# Designing a minibinder for a HEAT repeat protein

The target is a HEAT repeat domain-containing protein from Curtobacterium, possibly just one domain of it.

Target sequence: MPTLLEWLRKARTPMMQRAVARTLTNPSAKGAVMPALIDAFRNFTDEAGTRWAVGNSIETAYVDRYFADVAALALDPRYGRARQMVALALGKSKRPEAVDVLLQLMDDHDISGHAVFALSKRSNPRAREAFEEKLTDDRPWARKKAALGLRKIG

Starting minibinder: SMSKKLKRLLQQIAAFLPDLDIADAILAAVFDDDEDEGPEEADKKAMRKVKKALQKKYPGFDPKMLEKYLKVLPKEVQKPFKELIKAMEKAD

Backbone model:
């Protein structure tokens, strides 16, 4: 039987790829599955939604030990919208560098809502302008998270 | 707040759907959860929000149209997904 990592790489359909990624997103196996999920995010190409689903698994399984790898995925524009949940995962980080990454993502139209959501999980005053910008976002949830962030930083 | 069971189900479904606009509508309801309401009312609101968002994006959208995605979901979520579609049909 191939290893779980090898099995993930050999999944041939979007449905199989998503099923394998979901299997690796076991709450009891969080940090152990992160290397496989990060590798899968890089290697899954061509299908809308497949890389995004792996990113959702990364958010679920996130542990701060993998901050550098996750930040690199979030900052790479080649991944487009698939980075939305990867950006949200950085909201779980306790590292001050996570704020720097999330603020850079405010310039990306597809990611900025998830970035402001991630920022709202913290209380760093450097995010004030990002929250103020999102108070007029056309997405009610983004406006709500921006208001929450402003309340946290006072 | 939305029940934990519904929140987890919506997140699972959004992760497996190939259409990112549908996934966005589903997650918007999860992100917009109202802490001031009990779980039954919050769950009903979530269904209305998903339905409205999809109707705005896809004029003529009928929740039954989501049935085409049933087989792309893991088997353990297929039955709850059918029940979700029925609940969405009844949402106003």
């Amino acid at each position: 039987m191939p290893t779980l990592l090898e099995w993930l790489r050999k999944a041939r359909t979007p449905m199989m790829q998503r099923a394998v990624a979901r299997t690796l997103t076991n709450p009891s196996a969080k940090g152990a599955v992160m290397p496989a999920l990060i590798d899968a995010f890089r290697n899954f190409t061509d299908e809308a939604g497949t890389r995004w689903a792996v990113g959702n698994s990364i958010e679920t399984a996130y542990v701060d030990r993998y901050f550098a790898d996750v930040a690199a995925l979030a900052l790479d524009p080649r991944y487009g919208r698939a980075r939305q949940m990867v950006a949200l995962a950085l909201g779980k980080s306790k590292r001050p560098e996570a704020v720097d990454v999330l603020l850079q993502l405010m310039d990306d139209h597809d990611i900025s809502g998830h970035a402001v959501f991630a920022l709202s999980k913290r209380s760093n005053p450097r995010a004030r302008e990002a929250f103020e910008e999102k108070l007029t976002d056309d997405r009610p949830w983004a406006r709500k998270k921006a208001a929450l962030g402003l309340r946290k930083i006072g | 707040s939305m029940s934990k069971k519904l929140k987890r189900l919506l997140q699972q479904i959004a992760a497996f759907l190939p259409d990112l606009d549908i996934a966005d509508a589903i997650l918007a309801a999860v992100f917009d959860d109202d802490e001031d309401e009990g779980p039954e009312e919050a769950d009903k609101k979530a269904m209305r929000k998903v339905k409205k968002a999809l109707q705005k994006k896809y004029p003529g959208f009928d929740p039954k149209m989501l049935e085409k995605y049933l087989k792309v979901l893991p088997k353990e979520v297929q039955k709850p997904f059918k029940e979700l579609i029925k609940a969405m049909e009844k949402a106003d």

The site is mostly helical. It combines the target's Trp52, Met85, Leu88, Phe117 and Trp141 with polar Asn56 and positively charged Arg22, Arg81, Lys144 and Lys145.

None of these binders has been made or tested; all structures and binding effects are predictions. Each variant edits the binder and is compared with the parent, the best design so far.

## 1. A15I+F16Y+F31Y

In the binder's first helix, Ala15 touches the target's Asn56, and Phe16 its Arg18, Ala19 and Arg22. Second-helix Phe31 rests on the target's Leu88, Phe117 and Trp141.

Predicted binding deteriorates sharply after these edits. No reliable pose emerges. Each edit adds bulk, so crowding is plausible, but the culprit is unresolved.

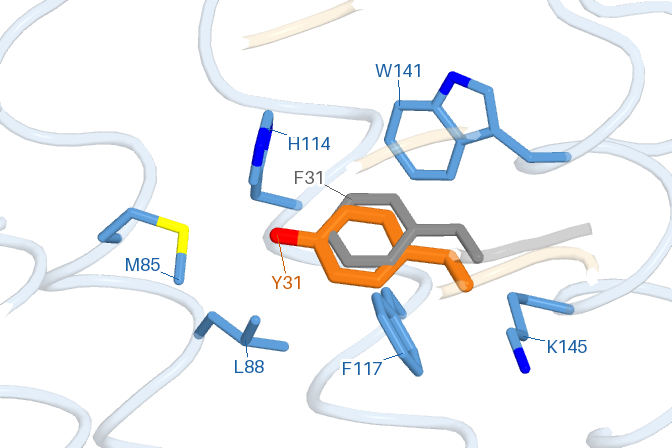
F31Y, with the old side chain gray, the new one orange and target residues, including Leu88, Phe117 and Trp141, blue. Throughout, dashed lines are the polar contacts of just the one model drawn; the text counts only contacts that most of the models share.

## 2. A15S+L20I

Binder Ala15 offers the target's Asn56 only a methyl group. Leu20, in the second helix, lies against the target's Gly49, Trp52 and Arg81.

The predicted call is enhanced binding, and this variant becomes the parent. Ser15 hydrogen-bonds to Asn56, while Ile20 keeps leucine's partners. The small hydroxyl is a plausible source of the gain, though neither edit is isolated.

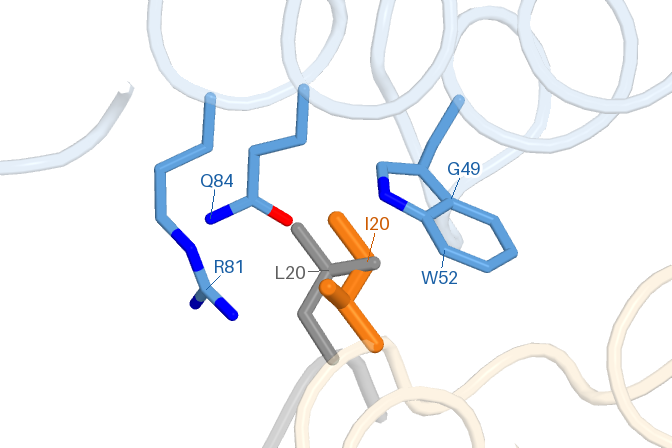
L20I beside target Gly49, Trp52 and Arg81.

## 3. A14R+D24S+D32N

Binder Ala14 grazes the target's Trp52 and Asn56. Asp24 forms a salt bridge with target Arg81, and loop residue Asp32 forms another with target Lys144.

The target is expected to be bound far worse than by the parent. No convincing complex forms, probably because removing two acids and adding an arginine suits this positively charged site poorly.

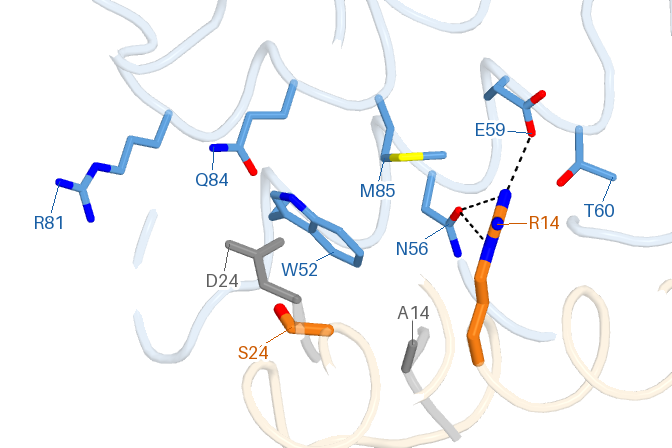
A14R+D24S with target Trp52, Asn56 and Arg81.

## 4. D19N+L27M+Y58M

The binder's loop residues Asp19 and Tyr58 make no steady target contact. Its second-helix Leu27 touches the target's Trp52 and Met85.

Predicted binding improves, and all three edits carry forward. Met27 retains only Trp52, Asn19 brushes target Ala48, and Met58 stays off the interface. Binder Gln11 gains hydrogen bonds to target Asn56, so the benefit may be indirect.

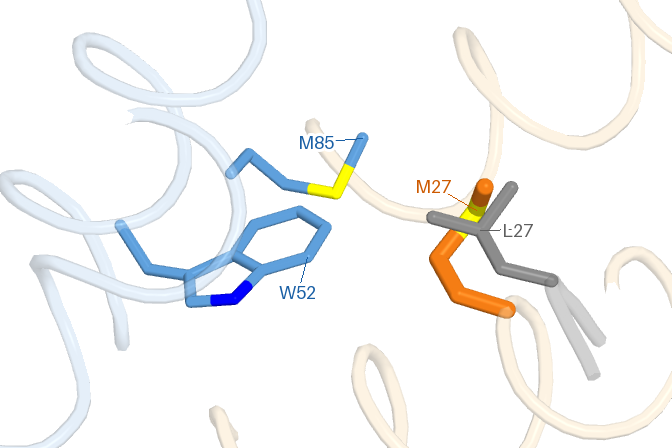
L27M beside target Trp52 and Met85.

## 5. L17A+P18V

Binder Leu17 and Pro18, in the loop between the first two helices, both graze target Ala48. Pro18 also skims the target's Arg18 and Gly49.

The prediction is stronger binding, making this the new parent. Both replacements remain marginal contacts, but binder Ile20 now reaches target Ala82. The altered loop may let the second helix settle closer.

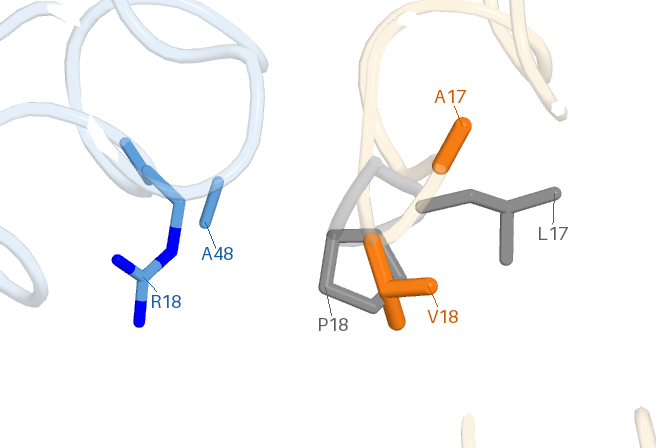
L17A+P18V near target Arg18 and Ala48.

## 6. A14G+D21E

Binder Ala14 now rests on target Trp52, and second-helix Asp21 forms a salt bridge with target Arg81.

The target should be bound much more weakly, according to the prediction. Gly14 and Glu21 hardly reach those partners, and binder Asp24 loses its own bridge to Arg81. Keeping the charge seems insufficient: glutamate's extra length may spoil the geometry, while glycine removes a packing methyl and can loosen a helix.

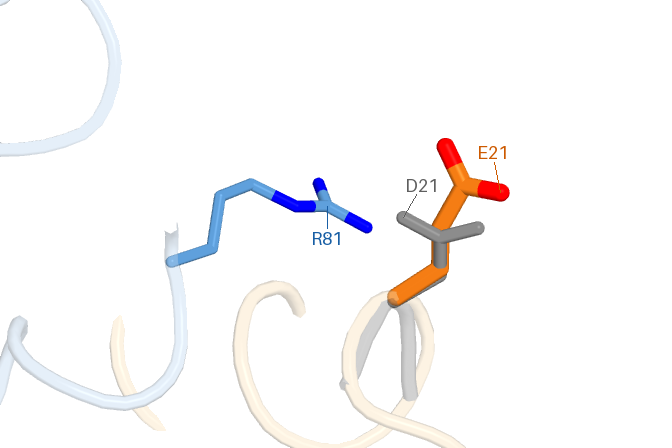
D21E beside target Arg81.

## 7. D24P+F31E

Binder Asp24 pairs with target Arg81. Phe31 nestles among the target's Met85, Leu88, His114, Phe117 and Trp141, and hydrogen-bonds through backbone with Lys145.

Modelled binding falls steeply, leaving no dependable pose. Proline removes the acid and tends to break helices, while glutamate brings charge to a largely nonpolar patch. Either could suffice.

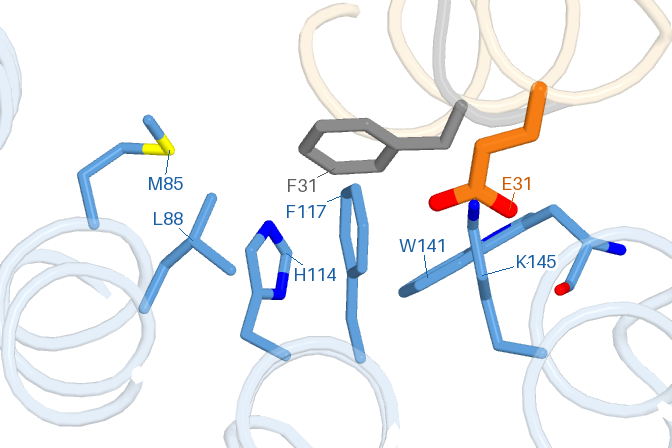
F31E among target Met85, Leu88, His114, Phe117 and Trp141.

## 8. F16Y+A23L

Binder Phe16 leans on target Arg22, and second-helix Ala23 on target Trp52.

The predicted call is greatly reduced binding. Tyr16 adds a hydrogen bond to Arg22 and Leu23 still meets Trp52, but the binder shifts and its Gln11 loses hydrogen bonds to the target's Glu59 and Thr60. Leucine may wedge the surfaces apart, though both variants containing Tyr16 fare badly. A new hydrogen bond need not mean a better interface.

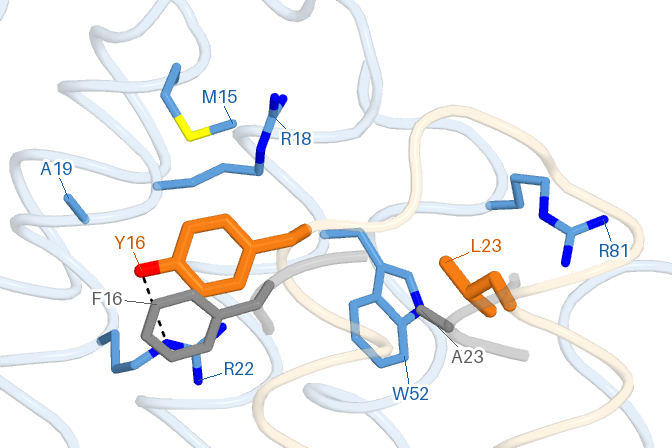
F16Y+A23L with target Arg22 and Trp52.

## 9. Q11M+F31A

First-helix Gln11 hydrogen-bonds to the target's Asn56, Glu59 and Thr60, while binder Phe31 covers the nonpolar patch around target Phe117.

Following these edits, the target is predicted to be bound far less well, with no trustworthy pose. Methionine cannot reproduce the amide's hydrogen bonds and alanine cannot cover the patch, so two anchors probably go at once.

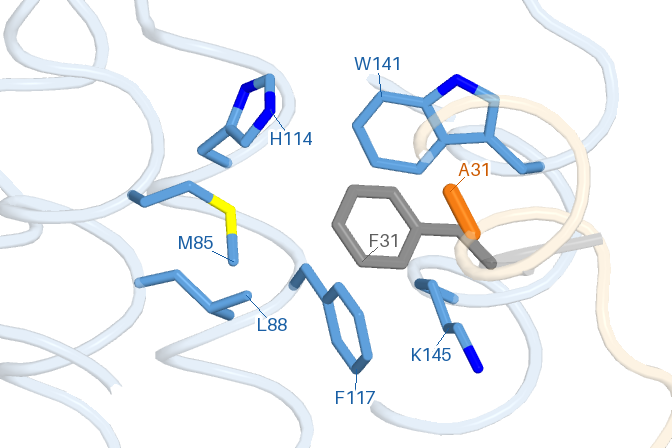
F31A laid onto the parent's pose, near target Leu88, Phe117 and Trp141.

## 10. D24W+A28M

Binder Asp24 bridges to target Arg81. One helical turn along, Ala28 only just reaches target Trp141.

Predicted binding deteriorates greatly. Trp24 meets target His114 and Met28 meets Trp141, but the binder moves and its Ile20 leaves target Ala82. The added packing apparently cannot repay the lost salt bridge and altered seating.

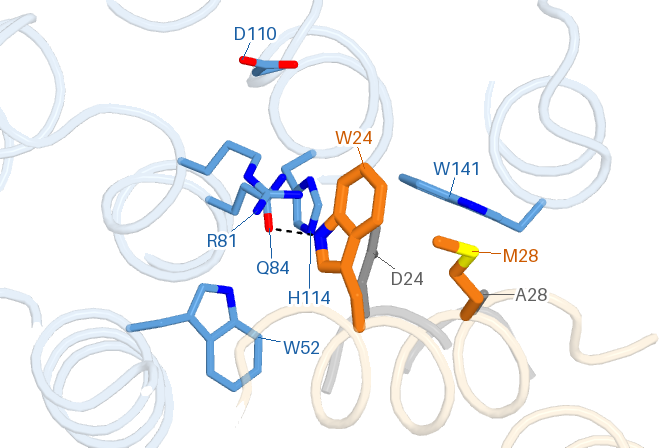
D24W+A28M with target Arg81, His114 and Trp141.

## 11. D21I+F31L

Binder Asp21 is the other acid on target Arg81, and Phe31 sits against the target's aromatic Phe117 and Trp141.

The forecast is much weaker binding, and no credible pose is found. Isoleucine cannot form the salt bridge. Leucine stays nonpolar but lacks the flat ring, which may also matter.

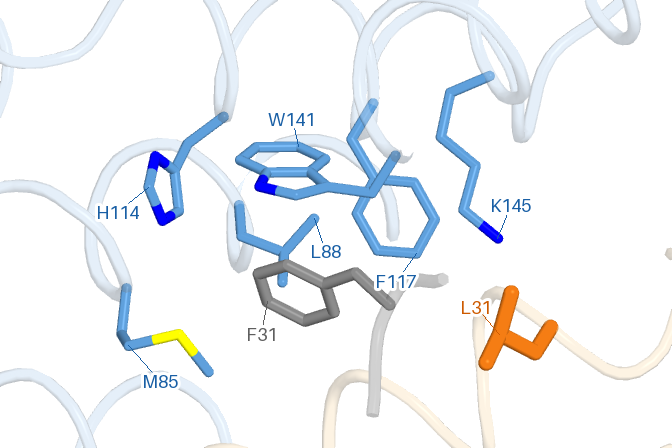
F31L laid onto the parent's pose, near target Met85, Phe117 and Trp141.

## 12. A14N+I20R

Binder Ala14 and Ile20 both contact target Trp52, and Ile20 also touches the target's Arg81 and Ala82.

The target is expected to be held far more weakly than by the parent. The complex has no well-defined pose. Arginine beside Arg81 probably brings repulsion, and asparagine may fit poorly against the tryptophan ring.

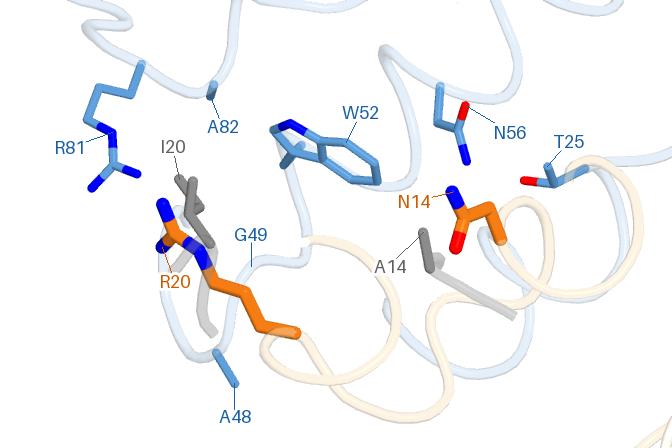
A14N+I20R laid onto the parent's pose, near target Trp52, Arg81 and Ala82.

## 13. V18P+K49R

Binder Val18 grazes the target's Ala48 and Gly49. Lys49, in the binder's third helix, lies close to the like-charged target Lys144.

Computed binding improves, and both edits pass to the new parent. The restored Pro18 remains peripheral, while Arg49 makes no steady target contact. Binder Asp24 gains a hydrogen bond to target Gln84, though Phe31 and Asp32 shed some contacts. Arginine keeps the charge, so any relief of repulsion presumably comes from its placement. Proline's return also cautions against crediting valine in variant 5.

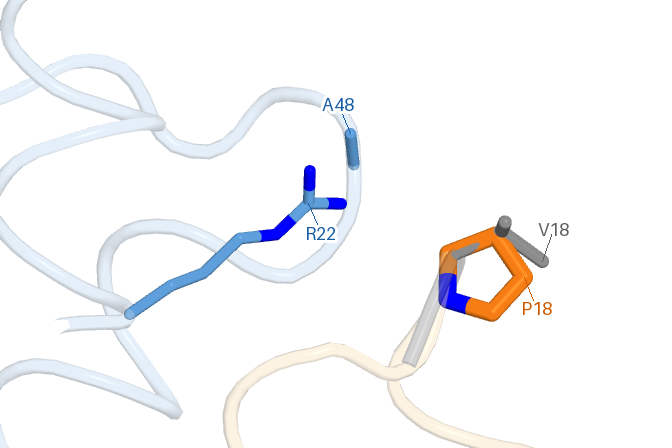
V18P near target Arg22 and Ala48.

## 14. A28Q+D33S

Binder Ala28 skims target Trp141, and loop residue Asp33 skims target Lys144.

The predicted call is essentially unchanged binding, so the parent stays. Gln28 lies against Trp141, and Ser33 remains marginal. Binder Asp34 gains a salt bridge to Lys144, but Asp24 loses its bridge to target Arg81. Gains and losses seem to cancel.

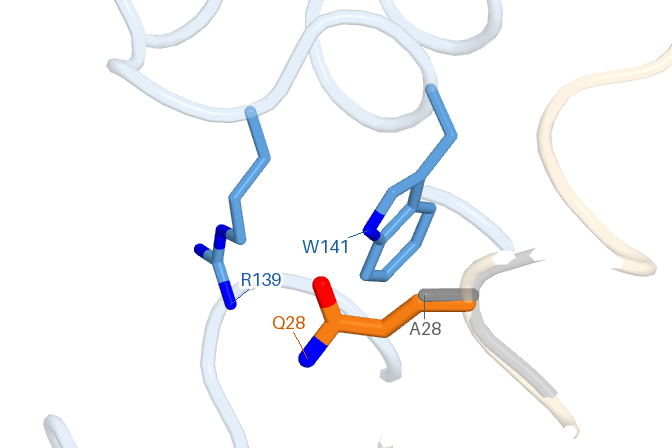
A28Q beside target Arg139 and Trp141.

## 15. M27L+A28R

Binder Met27 rests on target Trp52, and Ala28 sits at the edge of target Trp141.

The target is predicted to be bound far worse after these edits. Leu27 adds contact with target Met85 and Arg28 with Trp141, yet binder Ile20 loses target Ala82 and Asp24 loses target Gln84. Since glutamine is tolerated at 28, arginine's charge or reach may be responsible, though losing methionine could contribute.

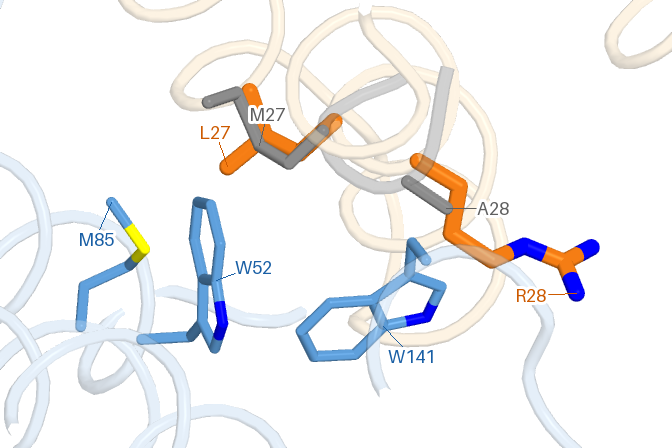
M27L+A28R with target Trp52, Met85 and Trp141.

## 16. S15A+N19D+I20L

These edits restore starting residues. Binder Ser15 touches target Arg22 and hydrogen-bonds to target Asn56. Asn19 brushes the target's Ala48 and Gly49, and Ile20 contacts its Trp52, Arg81 and Ala82.

Predicted binding deteriorates. Ala15 loses the hydrogen bond, Asp19 has no steady partner, and Leu20 trades Ala82 for Gly49. The result mirrors variant 2 and supports the three parent residues as a group.

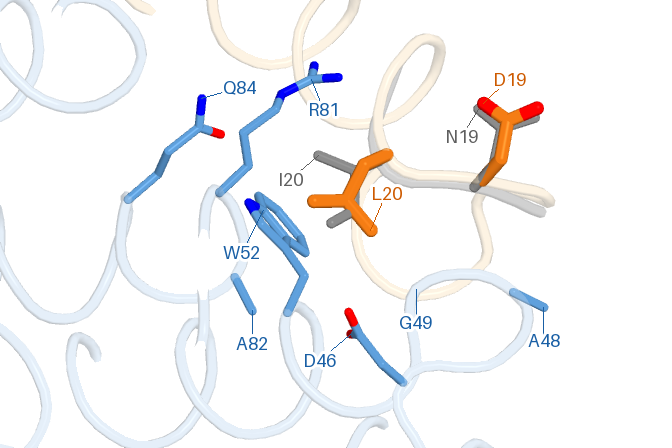
N19D+I20L near target Ala48, Gly49, Trp52 and Ala82.

## What the target wants

The best design is variant 13, carrying A15S+L17A+D19N+L20I+L27M+K49R+Y58M. It is predicted to bind far better than the starting design, through a confidently modelled interface.

Final sequence: SMSKKLKRLLQQIASFAPNIDIADAIMAAVFDDDEDEGPEEADKKAMRRVKKALQKKMPGFDPKMLEKYLKVLPKEVQKPFKELIKAMEKAD

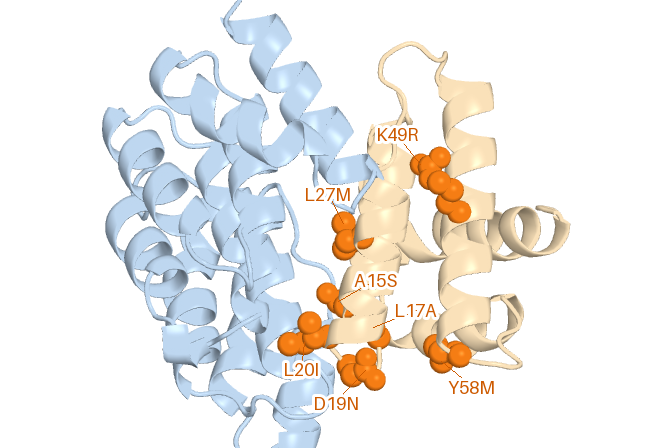
The final complex, with the target pale blue, the binder pale orange and side chains that differ from the start as orange spheres.

Because edits always come in groups, preferences at single positions are inferences. On the binder's first helix, the predictions favor hydrogen bonding from Gln11 to the target's Asn56, Glu59 and Thr60, a small hydroxyl at 15 for Asn56, and phenylalanine at 16 against target Arg22. Around target Trp52 they favor nonpolar packing: small alanines at binder positions 14 and 23, isoleucine at 20 and methionine at 27.

They also favor short acids at binder positions 21 and 24 for target Arg81, and acids at 32 and 35 for the target's Lys144 and Lys145. Binder Phe31 suits the patch around target Phe117 and Trp141, and every variant replacing it is predicted to bind far worse.

The predictions argue against removing the acids facing Arg81, introducing arginine at binder positions 14, 20 or 28, and adding bulk that displaces the helices. They leave more freedom in the binder's loop at 17 to 19.